Q: The target is a DUF1828 domain-containing protein from Lactobacillus, with this sequence: MDKEQLRTDIGNYVASQTNIVRVDKRTLQIATMMIDSYGDTVYVWVEEGEDHYRVSDDGRILFKLDPGQEDKELYDTAEDIALGSGYEFDEEHCEIYVDIDKKNVAQAAMKLAQLQVAISYLN

The starting nanobody, numbered sequentially along its chain, is: QVQLVESGGGLVQAGGSLRLSCAASGRTESIYAMAWFRQAPGKEREFVAAVIRERSILYADSVKGRFTISRDNAKNTVFLQMNSLKPEDTAVYYCAARDPSKGAGPKPRLDYWGQGTQVTVSS

In silico complex, binder last:
Amino acid sequence: MDKEQLRTDIGNYVASQTNIVRVDKRTLQIATMMIDSYGDTVYVWVEEGEDHYRVSDDGRILFKLDPGQEDKELYDTAEDIALGSGYEFDEEHCEIYVDIDKKNVAQAAMKLAQLQVAISYLN
Amino acid sequence: QVQLVESGGGLVQAGGSLRLSCAASGRTESIYAMAWFRQAPGKEREFVAAVIRERSILYADSVKGRFTISRDNAKNTVFLQMNSLKPEDTAVYYCAARDPSKGAGPKPRLDYWGQGTQVTVSS
């Protein structure tokens, strides 16, 4: 197996499994190839700001894990994981996000998808 | 503050349809998420469906494919279209909303709850 061809094949597969739609003037929704503990597609939102981009889960993963919003330890654990991974946590929106430069958006989106998978297994 | 009023409940035969409405009044501009829960006699309240920022929709597995949540762009009303109803869907259905502008303690919660509307599905 050729190493360079395999790298190219992996890249092409990831691209083929990534779907992006524009949801408003400044915001793209990414349906990633990642699947969470529920068997559901993991989504990431990219919102263009004035001097940066916000990459976020739109508050989806925590709402999914505990829609009644009753389990404080779950939320505290998820916050610790997000912060330890270099992401911010907005307690009011239950949103995991990072604000970054354009050149880092793809990396941040893929890492946030992985983070959501990890958090999904906390229940 | 925000008040939520559910309507559209009633008695329907199995296989039938109902459309629930939840009207929000008051200071609704900052509502982040709206959700439906239900509680059958002798059971714990369970999640049914949610819309988050009008960009993310979640369903409980038990209603996927049968129920559809939507939100009026006038932004004061959320709907639950319930098709292919089963006797197991019999419950009081509650609307709930998250308003992050209310300031909260260290964990998220659904800030507002309606009084509920009865749905009875006869066999």
């Amino acid at each position: 197996m050729d190493k360079e061809q395999l790298r190219t094949d992996i890249g092409n597969y990831v691209a083929s499994q990534t779907n992006i739609v524009r949801v408003d003037k400044r915001t793209l929704q990414i349906a990633t190839m990642m699947i969470d503990s529920y068997g559901d597609t993991v989504y990431v939102w990219v919102e263009e700001g004035e001097d940066h981009y916000r990459v976020s889960d739109d508050g989806r993963i925590l709402f999914k894990l505990d829609p009644g919003q009753e389990d404080k330890e779950l939320y505290d654990t998820a916050e610790d994981i997000a912060l330890g991974s270099g992401y911010e946590f907005d307690e009011e929106h239950c949103e995991i996000y990072v604000d970054i430069d354009k050149k880092n958006v793809a990396q941040a989106a893929m890492k946030l998808a992985q983070l959501q998978v990890a958090i999904s297994y906390l229940n | 503050q925000v008040q939520l009023v559910e309507s559209g409940g009633g008695l329907v035969q199995a296989g039938g349809s109902l459309r629930l409405s939840c009207a929000a009044s008051g200071r609704t501009e900052s509502i982040y998420a709206m959700a439906w829960f239900r509680q059958a006699p002798g059971k714990e309240r369970e999640f049914v469906a949610a819309v988050i920022r009008e960009r993310s929709i979640l369903y409980a597995d038990s209603v996927k494919g049968r129920f559809t949540i939507s939100r009026d762009n006038a932004k004061n009303t959320v709907f639950l279209q319930m098709n292919s109803l089963k006797p197991e869907d019999t419950a009081v259905y509650y609307c709930a909303a998250r308003d992050p502008s209310k300031g909260a303690g260290p964990k998220p919660r659904l800030d507002y709850w309606g009084q509920g509307t009865q749905v009875t599905v006869s066999s």

A: All structures and outcomes here are computed predictions, and real binding may differ.

Q: What does I to R at binder position 52 do in the first round?

A: I52, in CDR2, rests against the target's F63. Predicted binding is far weaker, and the variant finds no reliable placement. A long, charged side chain probably suits this aromatic contact poorly.

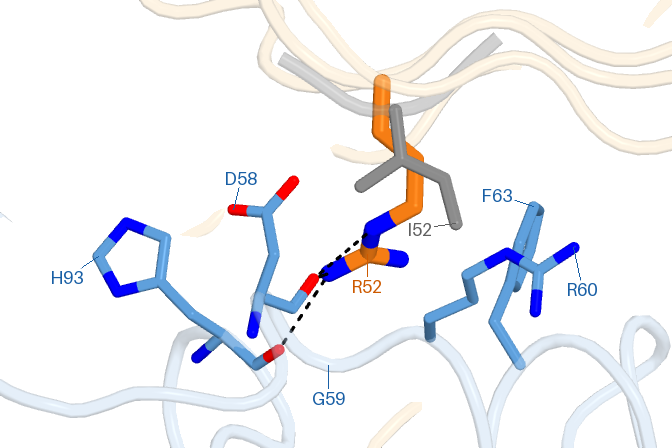
I to R at position 52 near target D58, R60 and F63, with the old side chain gray, the new one orange and target residues blue. Here and below, any dashes link polar atoms that lie close in one sampled model; a bond that most other predictions lack is treated as absent in the text.

Q: What about I to Y at position 52, L to D at 58 and K to M at 107?

A: I52 meets target F63, L58 in CDR2 lies against target R60, F63 and K64, and K107 in CDR3 grazes target K72. The modelled interface deteriorates sharply, leaving no dependable pose. Tyrosine may crowd F63 and aspartate removes a hydrophobic contact, but the effects cannot be separated.

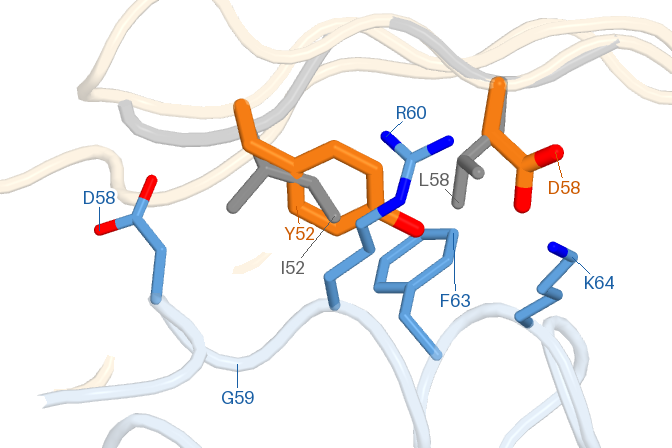
L to D at 58 and I to Y at 52, overlaid on the parent's pose, near target R60, F63 and K64.

Q: And I to L at position 52 with R to G at 109?

A: I52 touches target F63, while the backbone of R109 in CDR3 hydrogen-bonds to target Q69. Predicted affinity increases, making this the new parent. L52 keeps the F63 contact, and G109 forms backbone-to-backbone hydrogen bonds with target G68 and Q69. Glycine may let the loop settle closer, though either mutation could account for the gain.

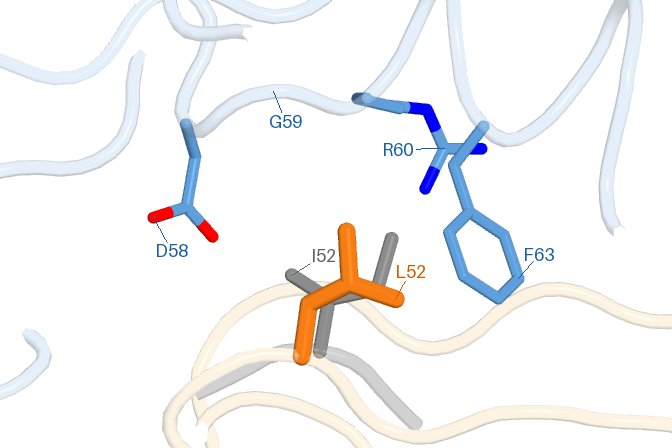
I to L at position 52 near target D58, G59, R60 and F63.

Q: How does R to Y at position 53 fare?

A: R53, in CDR2, forms salt bridges with target D58 and E95 and leans on H93. The mutation is computed to be unfavorable. Tyrosine retains only the H93 contact, suggesting that this acidic patch prefers a positive charge.

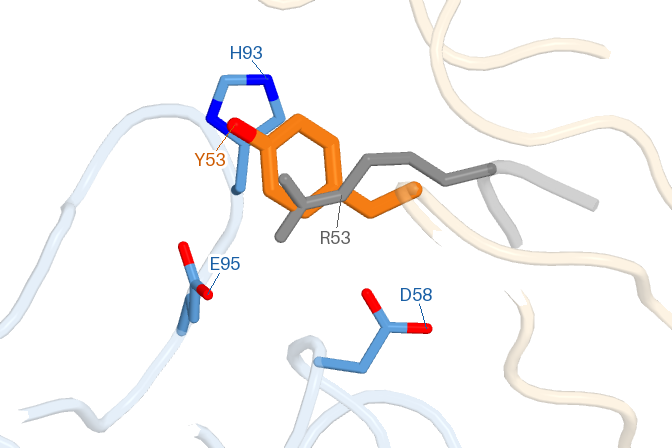
R to Y at position 53 near target D58, H93 and E95.

Q: What follows from P to H at position 106 and L to S at 110?

A: Both are in CDR3. P106 touches target E91, and L110 contacts target Q69 while its backbone bonds to that of G68. Predicted affinity decreases steeply, and the placement becomes uncertain. Losing either proline's rigidity or leucine's nonpolar bulk could unsettle the loop.

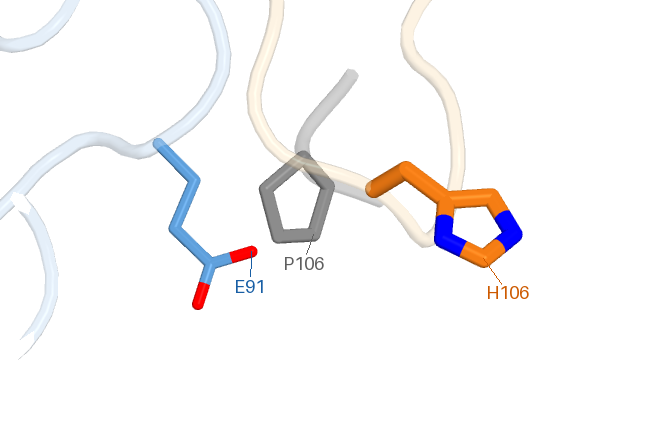
P to H at position 106 near target E91.

Q: Take A to S at position 33 with G to D at 109.

A: A33, in CDR1, touches target F63, and G109 bonds to the backbone of target G68 and Q69. The pair is computed to be highly unfavorable, with no trustworthy pose. Serine adds polarity beside an aromatic ring, and aspartate restricts the backbone and brings charge near target E70. Either might be responsible.

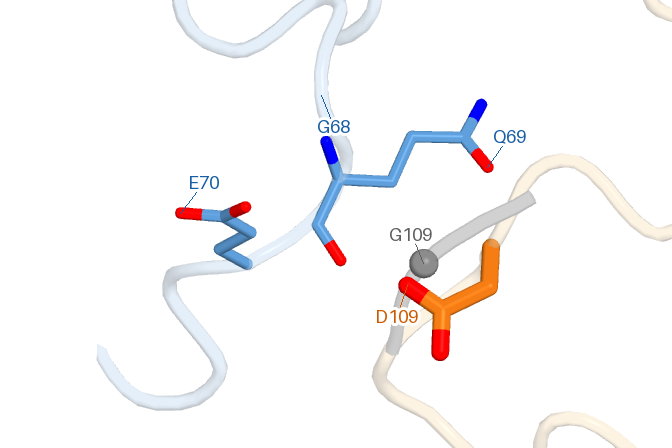
G to D at position 109 near target G68, Q69 and E70.

Q: What about Y to I at position 32 and L to V at 52?

A: Y32, in CDR1, lies against target H93 and hydrogen-bonds to the backbone of D58 and H93, while L52 meets target F63. Predicted binding is weaker. I32 still touches H93, but its side chain cannot hydrogen-bond, and V52 contacts target G59 and F63. The lost bonds or valine's shorter reach could explain it.

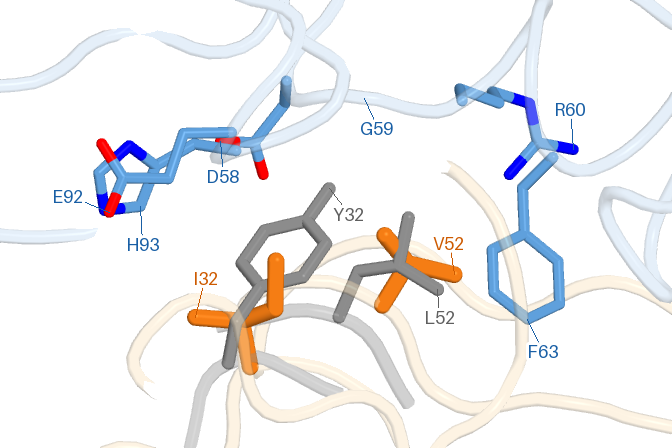
L to V at 52 and Y to I at 32 near target D58, F63 and H93.

Q: Suppose the mutations are S to R at position 56, R to T at 98 and G to D at 109.

A: S56, in CDR2, touches target W45 and hydrogen-bonds to D58. R98, in CDR3, hydrogen-bonds to target Q69, and G109 pairs with the backbone of G68 and Q69. The modelled interface deteriorates severely, and no convincing arrangement emerges. Arginine may be too large beside W45. Aspartate at 109 is suspect again, but has not appeared alone.

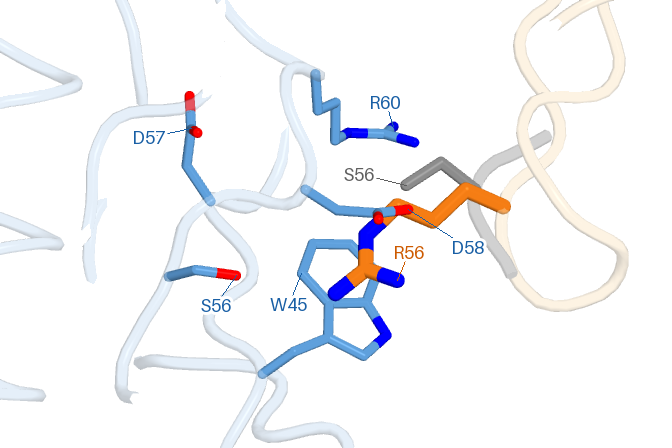
S to R at position 56, overlaid on the parent's pose, near target W45, D58 and R60.

Q: What does E to L at position 54 do?

A: E54, in CDR2, has no consistent contact with the target. With leucine the modelled interface improves, and this becomes the parent. L54 lies against target W45, E47 and D58, and its backbone hydrogen-bonds to D58. Binder R53 trades its salt bridge with target D58 for one with E47. Leucine probably helps by covering the tryptophan and removing a negative charge from an acidic neighborhood.

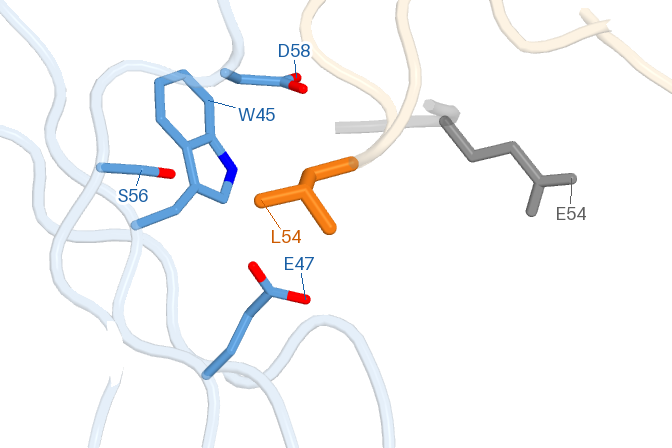
E to L at position 54 near target W45, E47 and D58, with the old binder overlaid on the new pose.

Q: And L to F at position 58?

A: Binder L58 sits against target R60, F63 and K64. Predicted affinity decreases greatly. Phenylalanine touches the same residues, but binder L52 loses target R60, and the binder's own K64 loses its salt bridge with target D40. The larger ring may push the neighboring surfaces apart.

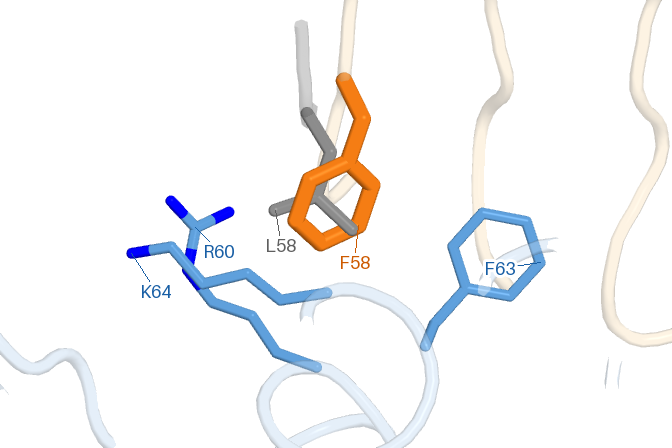
L to F at position 58 near target R60, F63 and K64.

Q: What happens with R to T at position 55, S to A at 56 and P to K at 108?

A: R55, in CDR2, touches target V23 and forms a salt bridge with D24. S56 contacts target W45 and hydrogen-bonds to D58 and R60, while P108 in CDR3 only brushes target Q69. Predicted binding is stronger, so all three are carried forward. T55 keeps V23 and hydrogen-bonds to target Q29, W45 and, through its backbone, D58. A56 nestles against W45, D58 and R60, and K108 still only brushes Q69. Small side chains may seat CDR2 more closely, although no single mutation can be credited.

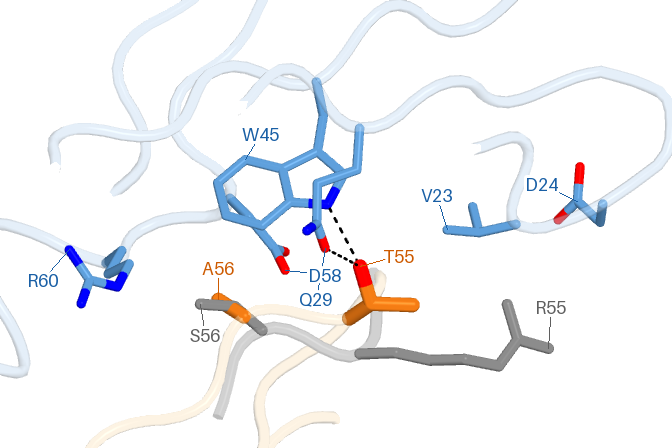
S to A at 56 and R to T at 55 near target V23, Q29, W45, D58 and R60.

Q: How about K to G at position 107?

A: K107 lies against target K72. The change is computed to be favorable and joins the parent. G107 and K108 now hydrogen-bond to the backbone of target Q69, and L110 to that of G68. Glycine likely lets CDR3 align with this target loop, and it also removes a positive charge beside another.

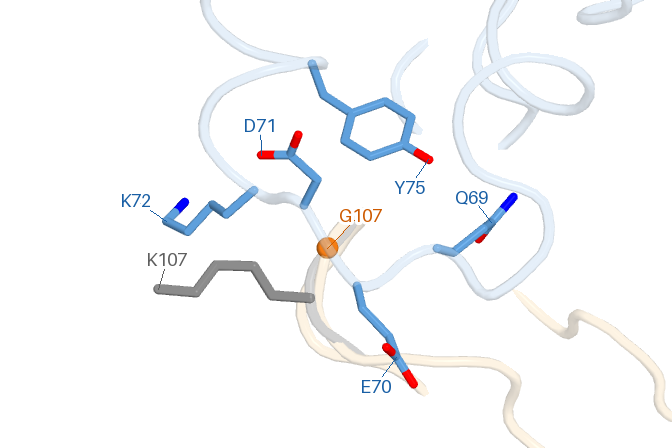
K to G at position 107 near target Q69, K72 and Y75.

Q: What comes of A to E at position 56 with G to F at 109?

A: A56 fits against target W45, D58 and R60, and G109 bonds to the backbone of target Q69. Predicted binding is much weaker. E56 adds a salt bridge with R60, and F109 reaches target F63, Q69 and C94, but the backbone bond at 109 disappears. Binder Y32, F37 and L52 also lose their links to target Q69, P67 and R60, respectively. Bulk at either position may displace existing contacts.

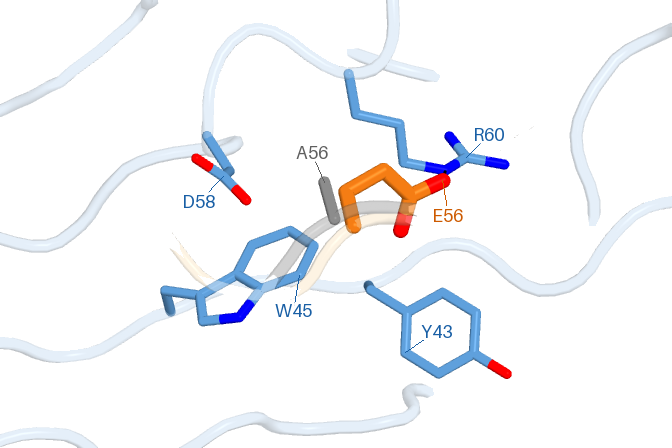
A to E at position 56 near target W45, D58 and R60.

Q: And P to N at position 106?

A: P106 now rests on target Y75 and C94. The modelled interface deteriorates. Asparagine keeps only Y75, and binder L110 loses its hold on target G68. Proline's ring probably supplies both a nonpolar contact and a useful loop shape.

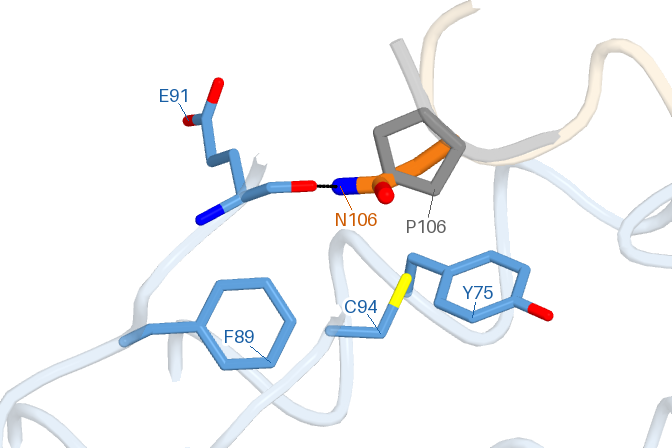
P to N at position 106 near target Y75 and C94.

Q: What about Y to R at position 32, L to F at 54 and G to Y at 107?

A: Y32 hydrogen-bonds to target Q69 and touches H93, L54 covers target W45, E47 and D58, and G107 bonds to the backbone of Q69. Together they are computed to be strongly unfavorable. R32 gains salt bridges with target D58 and E95, F54 reaches target V23 and T27 but leaves E47, and Y107 trades its backbone bond for contact with target K72 and Y75. Binder F47 loses target F63, and L52 loses D58 and G59. The new contacts may come at the cost of the overall fit, with no one mutation clearly responsible.

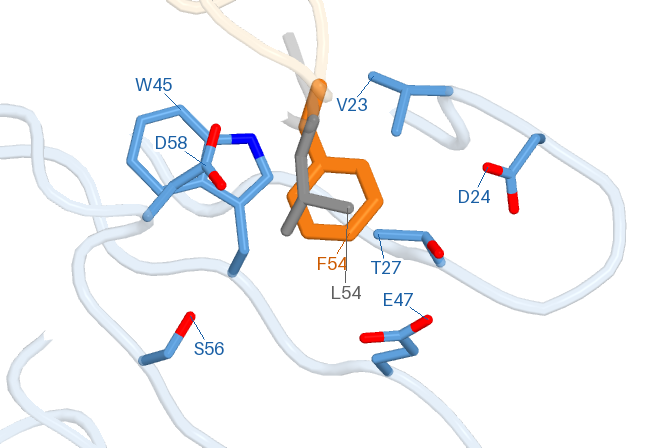
L to F at position 54 near target V23, T27, W45, E47 and D58.

Q: What does L to V at position 52 do alone?

A: L52 spans target D58, G59, R60 and F63. Predicted affinity decreases sharply. Valine reaches only G59 and F63, and binder R53 loses its salt bridge with target E47, though it regains one with D58. Valine seems too short to fill this space.

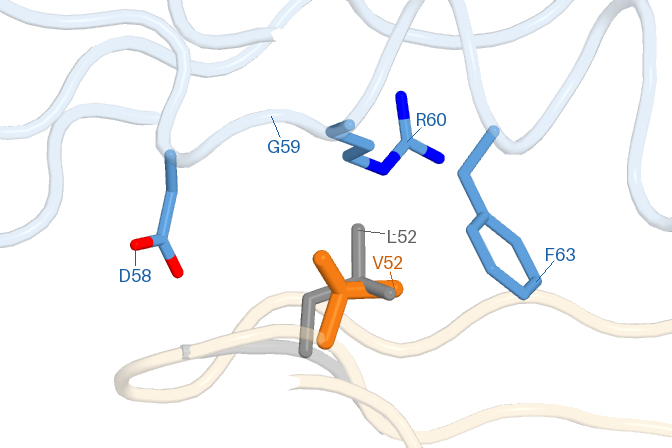
L to V at position 52 near target D58, G59, R60 and F63.

Q: Which design is best overall?

A: The parent from round 12, whose predicted binding is far stronger than the starting design's, with a confidently modelled interface. It carries I to L at 52, E to L at 54, R to T at 55, S to A at 56, K to G at 107, P to K at 108 and R to G at 109.

Its sequence is: QVQLVESGGGLVQAGGSLRLSCAASGRTESIYAMAWFRQAPGKEREFVAAVLRLTAILYADSVKGRFTISRDNAKNTVFLQMNSLKPEDTAVYYCAARDPSKGAGPGKGLDYWGQGTQVTVSS

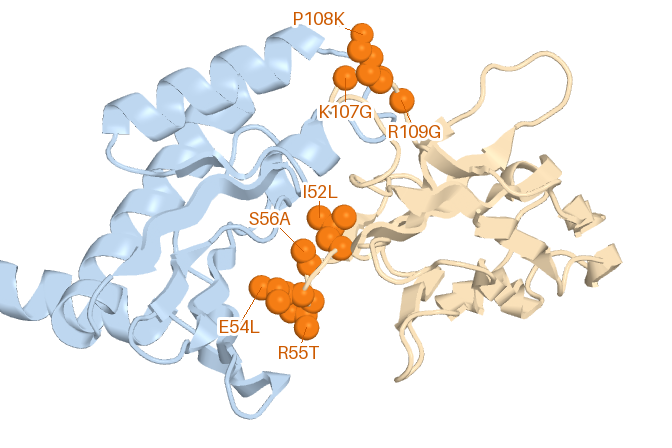
The final complex, target pale blue and binder pale orange, with side chains that differ from the start as orange spheres.

Q: What does this target want from a binder?

A: The predictions favor a close hydrophobic fit around target F63, supplied by binder F47, A50, L52 and L58, with leucine at 54 covering target W45. They favor arginine at 53 for target E47 and E95. Small residues at 55 and 56 and tyrosine at 32 also appear suitable, although these positions changed only alongside others.

In CDR3, they favor proline at 106 against target Y75 and C94, followed by a flexible stretch, with glycine at 107 and probably 109, whose backbone bonds to target G68 and Q69.

They disfavor arginine or valine at 52, phenylalanine at 58, an acid at 54 and, less certainly, bulky or charged residues at 56 and 109. Extra salt bridges and aromatic contacts bring no predicted gain in the variants that also lose this close fit.